# Designing a minibinder for a Death-on-curing family protein

The target is a Death-on-curing family protein from Cyanobacteriota.

Target sequence: MPKIRYITVEEAIMLHEDQLQSDGGTSGIRDVGLLESALAQPQASFFGELLHPNISDQAAAYVFHIAKNHPFVDGNKRTAFAVCSAFLLVNGYDFNIAIDELKEIILNVANGSLSKEQLLEIFSKIVVSLDSLETE

Starting binder: MSELEKKLREIVKKYVKEAEKKVKKKGSKEDSKKIFAKAFKKIRKEVEKVLAEYGISEEQKLITIIILFMRFVRKALKKNN

All structures and binding effects here are computer predictions, not measurements.

## Helix 2 and the target's C-terminal region

Q: Do the binder replacements K34->E, R44->V and K78->Y leave predicted binding better or worse than in the starting design, our first baseline?

A: Worse. On helix 2, K34 forms a salt bridge with the target's E136, whereas E34 loses it and lies against the target's E134, where like charges may repel. V44 gives up a hydrogen bond to the backbone of target V90. On helix 3, Y78 gains contact with target I99 and D100. The cost cannot be assigned to one replacement, and none is kept.

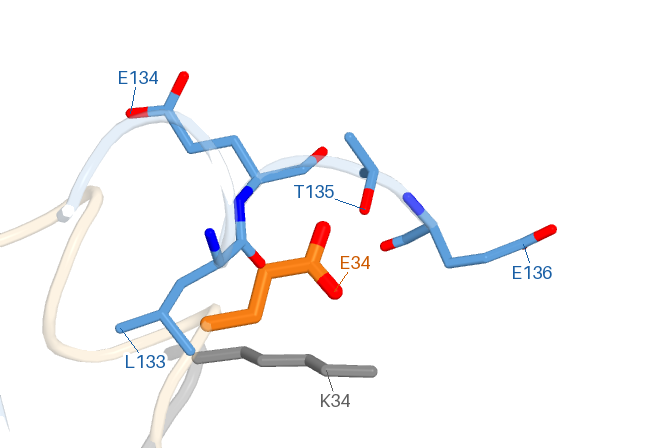
K34->E near target L133, E134 and E136, with the old side chain gray, the new one orange and target residues blue. The close-ups each come from a single predicted structure, whose polar contacts are dashed; a bond that most other predictions lack is treated as absent in the text.

Q: Do K33->Q, K41->I and I66->A raise predicted binding?

A: They don't; they lower it. Q33 trades a salt bridge with target D94 for hydrogen bonds to the backbone of target I97 and A98. I41 still rests on target L130 and E134, without lysine's salt bridges. On helix 3, I66 covers target A86, L89 and V90, but alanine reaches only A86, possibly leaving this hydrophobic patch underfilled. The baseline stays.

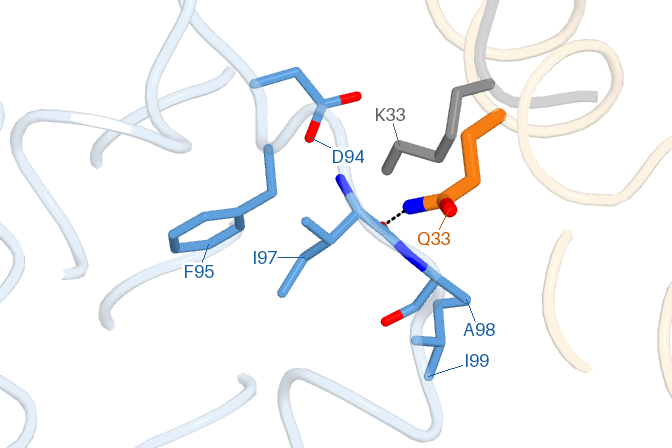
K33->Q beside target D94, I97 and A98.

## Helix 3 and the target's N-terminal helix

Q: Do R44->E, I63->M and I67->F tend to improve or spoil predicted binding?

A: They seem to do neither. M63 keeps target E11, exchanging L15 for I7 and V90. F67 retains target D18 but leaves M14 and L15. E44 loses the hydrogen bond to target V90, which suggests that bond is dispensable. Gains and losses may cancel, and nothing is carried forward.

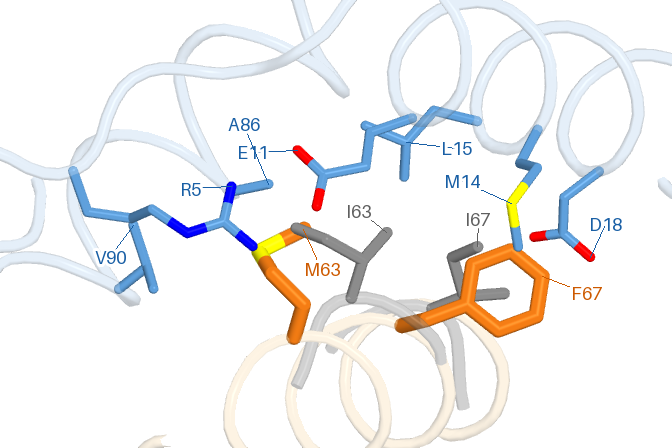
I63->M and I67->F near target E11, M14, L15, D18 and V90.

Q: With K33->Q, K41->I and I63->F, is the binder predicted to bind better or worse than the baseline?

A: Better. F63 adds target M14 to the E11 and L15 that isoleucine touches, so its larger ring plausibly fills this site more fully. Q33 hydrogen bonds to target D94 and the backbone of F95. I41 loses lysine's salt bridges, but the binder's K45 now pairs with target E134.

The same Q33 and I41 fare worse alongside A66 and I63, so the difference lies at position 63, position 66 or both. This design becomes the baseline.

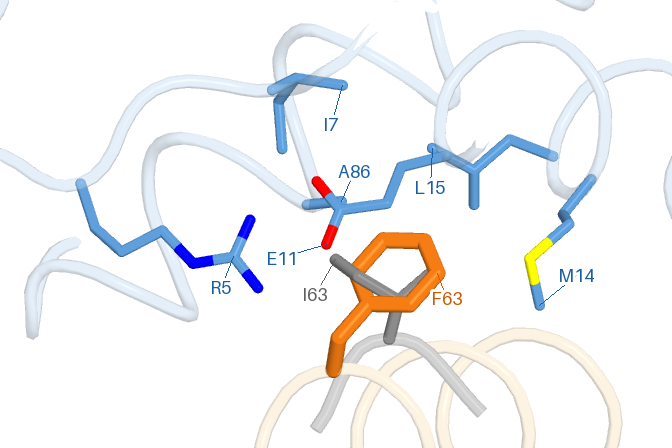
I63->F beside target E11, M14 and L15.

## Side chains along both binding helices

Q: Is binding expected to rise with K29->Y, K34->P and L77->M?

A: It isn't; it falls. Helix 2 loses the salt bridges from K29 to target D100 and from K34 to target E136, and the new side chains hardly reach the target. Proline may also distort the helix, since it lacks a backbone amide hydrogen. M77 contacts target I99 just as leucine does. The baseline stands.

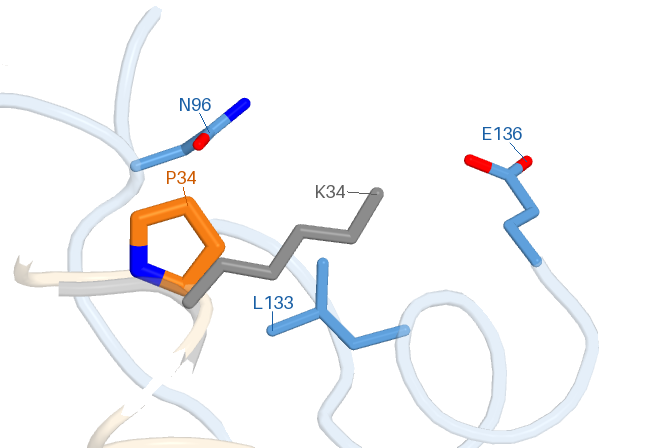
K34->P near target N96, L133 and E136.

Q: Would you expect K34->H, F40->Y and I66->W to improve or spoil binding?

A: They are predicted to spoil it badly, with no reliable placement on the target, so they are dropped. In the baseline, F40 lies on target L89 and L130, I66 sits on target A86, L89 and V90, and K34 pairs with target E136. A hydroxyl or a bulky indole may not fit these hydrophobic sites, but there are no trustworthy new contacts to check.

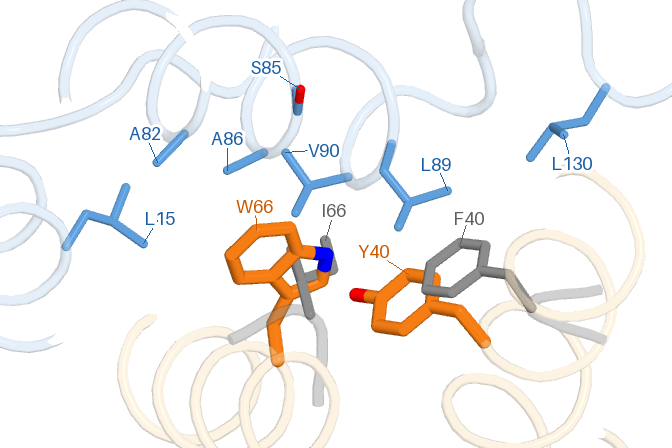
I66->W and F40->Y near target A86, L89, V90 and L130.

Q: Do L62->V, I67->E and F69->D make the modelled binding better or worse?

A: Far worse, and the complex is too uncertain to interpret. In the baseline, L62 touches target V90, F69 touches target L89, and I67 meets target M14, L15 and D18. Aspartate would put a charge against a leucine, and glutamate would put an acid beside an acid. Either could be costly, as could the shorter valine. All are discarded.

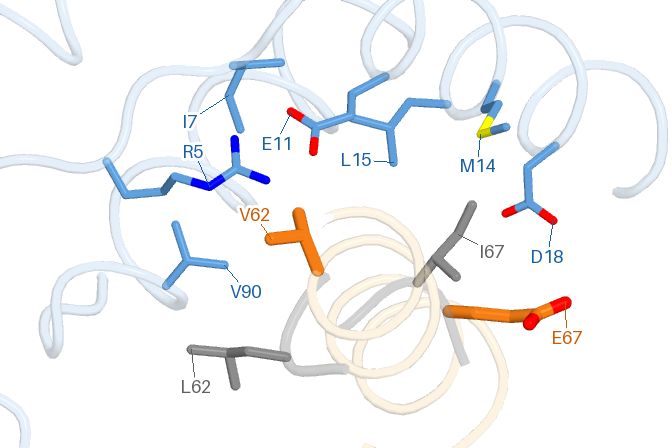
L62->V and I67->E near target M14, L15, D18 and V90.

Q: Do K38->F, R44->A and K78->E strengthen predicted binding?

A: They don't; they weaken it sharply, leaving no dependable binding arrangement. K38 and R44 only graze the target in the baseline, while K78 forms a salt bridge with target D23 and a hydrogen bond to the backbone of S22. Reversing that charge is a likely culprit, though it is not tested alone. The baseline is unchanged.

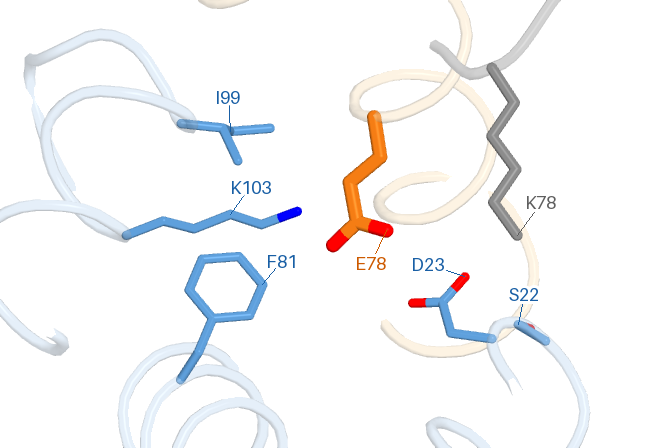
K78->E, laid onto the earlier design's pose, near target S22 and D23.

Q: In the prediction, do F63->I, M70->I and L77->R help or harm binding?

A: They harm it greatly. Back at isoleucine, position 63 keeps target E11 but loses M14 and L15. M70 spreads over target A82, S85, A86 and L89, whereas the shorter, branched I70 only brushes target Q19 and A82. R77 still touches target I99. Thinner packing along helix 3 is a reasonable explanation, and the design is set aside.

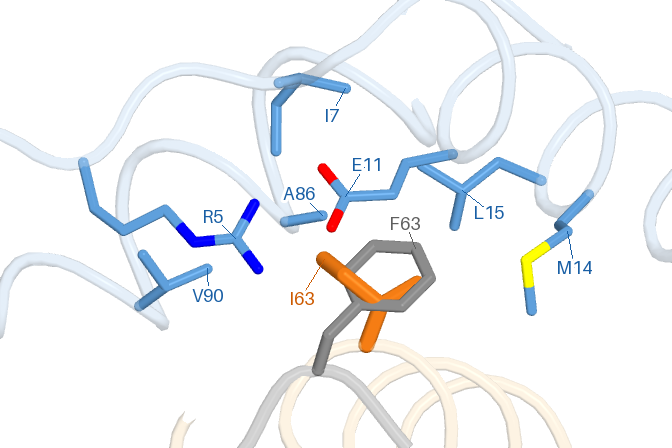
F63->I beside target E11, M14 and L15.

Q: Compared with the baseline, is predicted binding better or worse after F40->R, I41->Q and K45->R?

A: Much worse, with no convincing docked structure. F40 and I41 together cover target L89, L130 and E134, and polar replacements probably suit those leucines poorly. R45 retains the charge with which K45 pairs with target E134, so it looks the mildest change. None is kept.

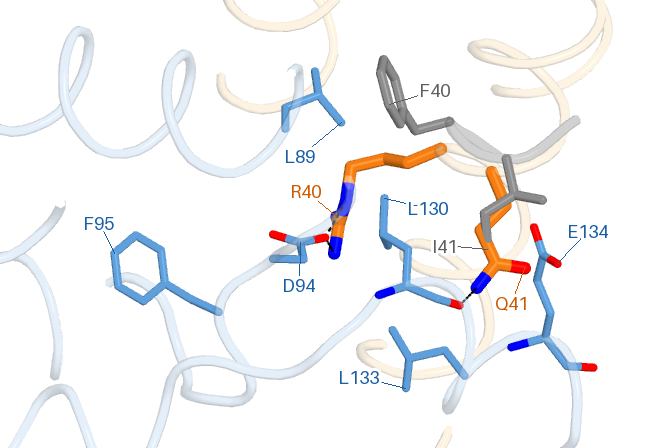
I41->Q and F40->R near target L89, L130 and E134.

## Around the target's D94 and D18

Q: Do E30->K, A37->S and I67->L increase computed binding?

A: They do. A37 scarcely meets the target, but serine's small hydroxyl donates a hydrogen bond to target D94. K30 rests against target N96, where glutamate makes no lasting contact, and its charge may better suit this acidic region. L67 keeps target L15 and D18 while letting go of M14. The new polar contact is an appealing explanation, but the credit belongs to the set, which becomes the baseline.

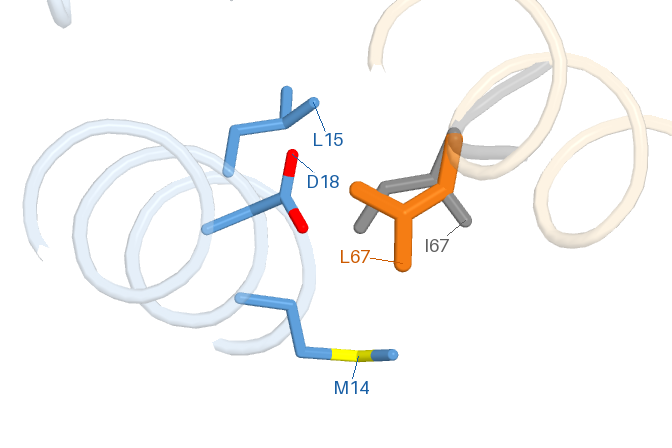
I67->L beside target M14, L15 and D18.

Q: Are K29->G, K38->L and L67->R likely to improve or spoil binding?

A: They are predicted to do neither. R67 forms a salt bridge with target D18 and exchanges target L15 for M14, but the binder's R71 loses its own bridge to D18. L38 gains target L133, while G29 forfeits the bridge to target D100. These trades may balance out, and the baseline stays.

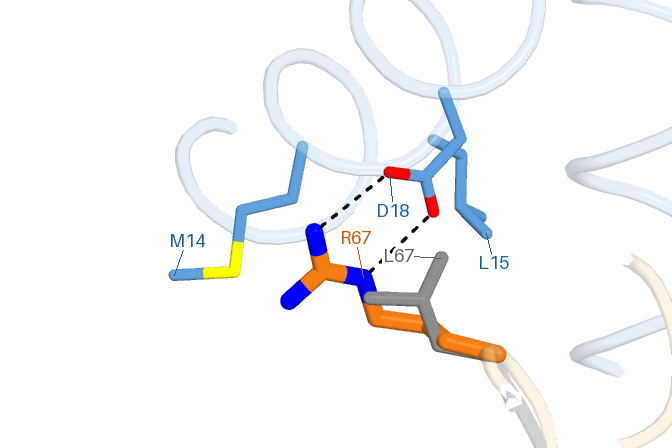
L67->R beside target M14, L15 and D18.

Q: Do K38->L, E48->R and L67->R leave predicted binding better or worse?

A: Neither; it looks about equal. L38 and R67 repeat their contacts, and position 48 has no consistent target contact with either charge. This time the binder's R74 loses a hydrogen bond to the backbone of target D18, and F63 again loses target M14. Another arginine near D18 seems to rearrange contacts without net benefit, so the design is not adopted.

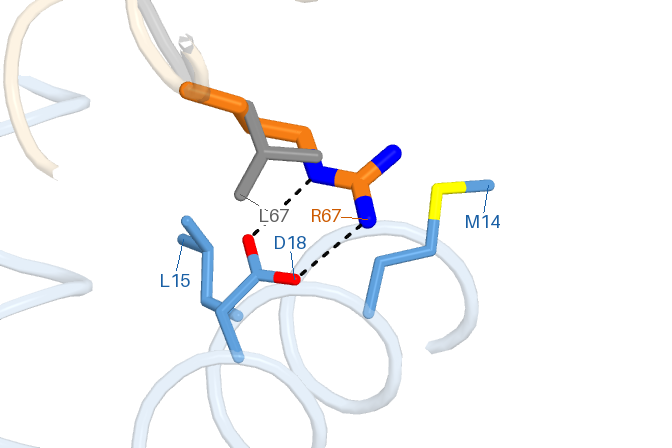
L67->R with target M14, L15 and D18.

Q: Does predicted binding go up with M70->L, R74->G and K75->E?

A: It doesn't; it is flat. L70 keeps target S85 and A86 but loses A82, and position 75 stays out of contact. G74 abandons arginine's salt bridge and hydrogen bonds at target D18 and S22. The contacts do not explain why this costs so little, although the binder's R71 does settle against D18. The baseline remains.

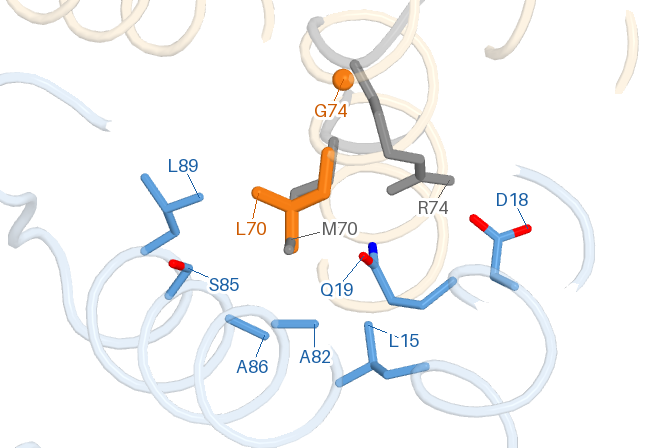
M70->L and R74->G near target D18, A82, S85 and A86.

## Around the target's L130 and A86

Q: Do I41->K, E53->A and T64->F tend to improve or spoil the modelled binding?

A: Apparently neither. K41 still touches target L130, exchanges E134 for T135, and hydrogen bonds to the backbone of L130 and L133. Meanwhile, the binder's K34 and K45 lose their salt bridges to target E136 and E134, perhaps offsetting that gain. Positions 53 and 64 make no regular contact before or after. Nothing is retained.

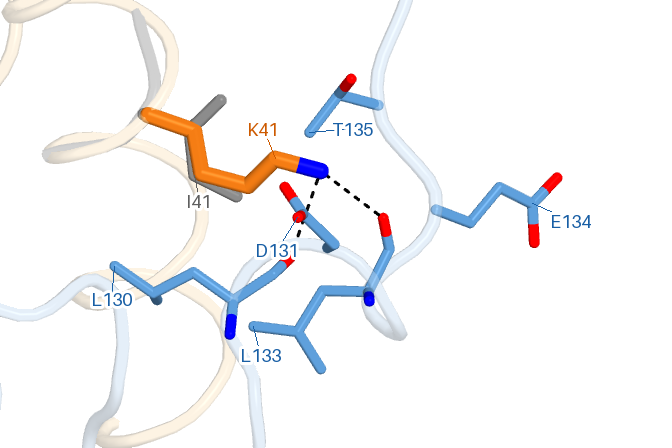
I41->K near target L130, L133, E134 and T135.

Q: Is the binder expected to bind better or worse with K34->Q, F63->L and I66->L?

A: Far worse. L63 loses target L15, and L66 loses target L89 and V90, keeping only A86. Q34 swaps the bridge to target E136 for a hydrogen bond to N96. The previous design loses that bridge with little effect, which points toward the packing changes. Leucine is as large as isoleucine, so shape may matter at position 66. The baseline holds.

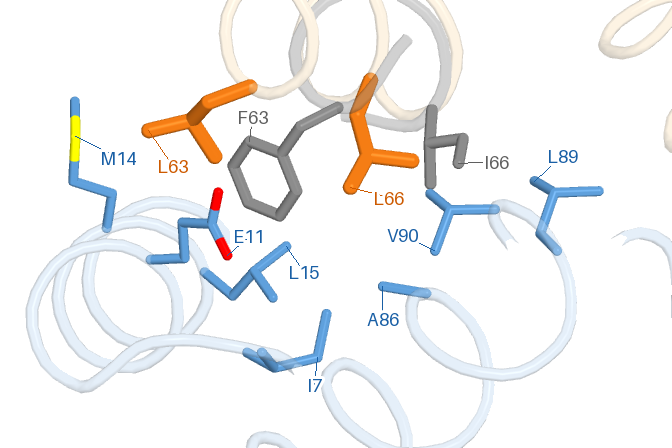
F63->L and I66->L near target E11, M14, L15, A86, L89 and V90.

Q: Do I41->K, I66->V and R74->M raise predicted binding?

A: They don't; it stays about level. V66 preserves isoleucine's contacts with target A86, L89 and V90, perhaps because both side chains branch at the beta carbon. K41 repeats its backbone hydrogen bonds. M74 gives up the polar contacts with target D18 and S22, again suggesting that R74 is optional. The baseline is kept.

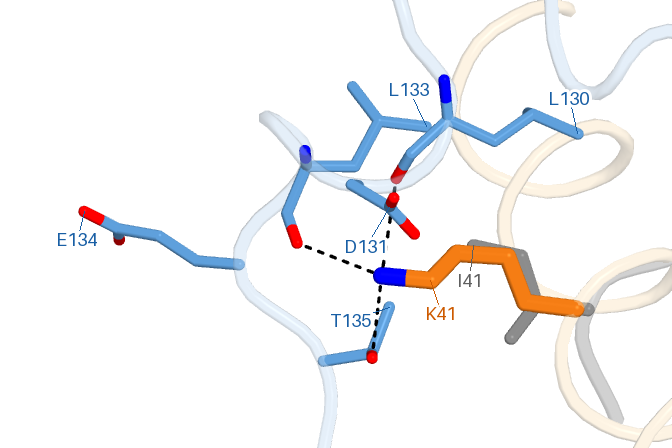
I41->K beside target L130, L133, E134 and T135.

## The interface as a whole

The best design carries E30->K, K33->Q, A37->S, K41->I, I63->F and I67->L. It is predicted to bind better than the starting design, with a confidently modelled interface.

Final binder: MSELEKKLREIVKKYVKEAEKKVKKKGSKKDSQKIFSKAFIKIRKEVEKVLAEYGISEEQKLFTIILLFMRFVRKALKKNN

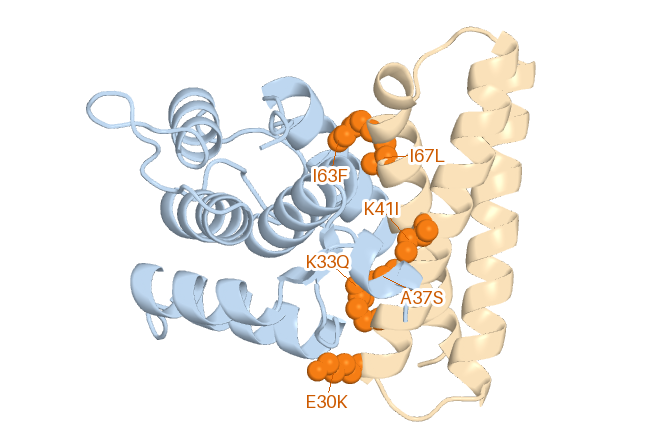
The final complex, with the target pale blue, the binder pale orange and side chains that differ from the start as orange spheres.

Because the replacements come in groups, preferences at single positions are inferences. The predictions favor a well-fitted hydrophobic center: phenylalanine at binder position 63 against target E11, M14 and L15, and isoleucine or valine at 66 over target A86, L89 and V90. Around these, they favor keeping F40, L62 and F69, with methionine or leucine at 70 and leucine at 67, where arginine is also tolerated.

At the edges, the predictions favor small or flexible hydrogen bond donors, S37 and Q33, beside target D94, and lysines at 30, 34 and 78 along the largely acidic rim. Position 41 accepts isoleucine or lysine, and R74 appears replaceable despite its contacts.

They disfavor alanine, leucine or tryptophan at 66, polar or charged groups at 40 and 69, proline at 34, and acids at 34, 67 or 78 facing the target's own acids.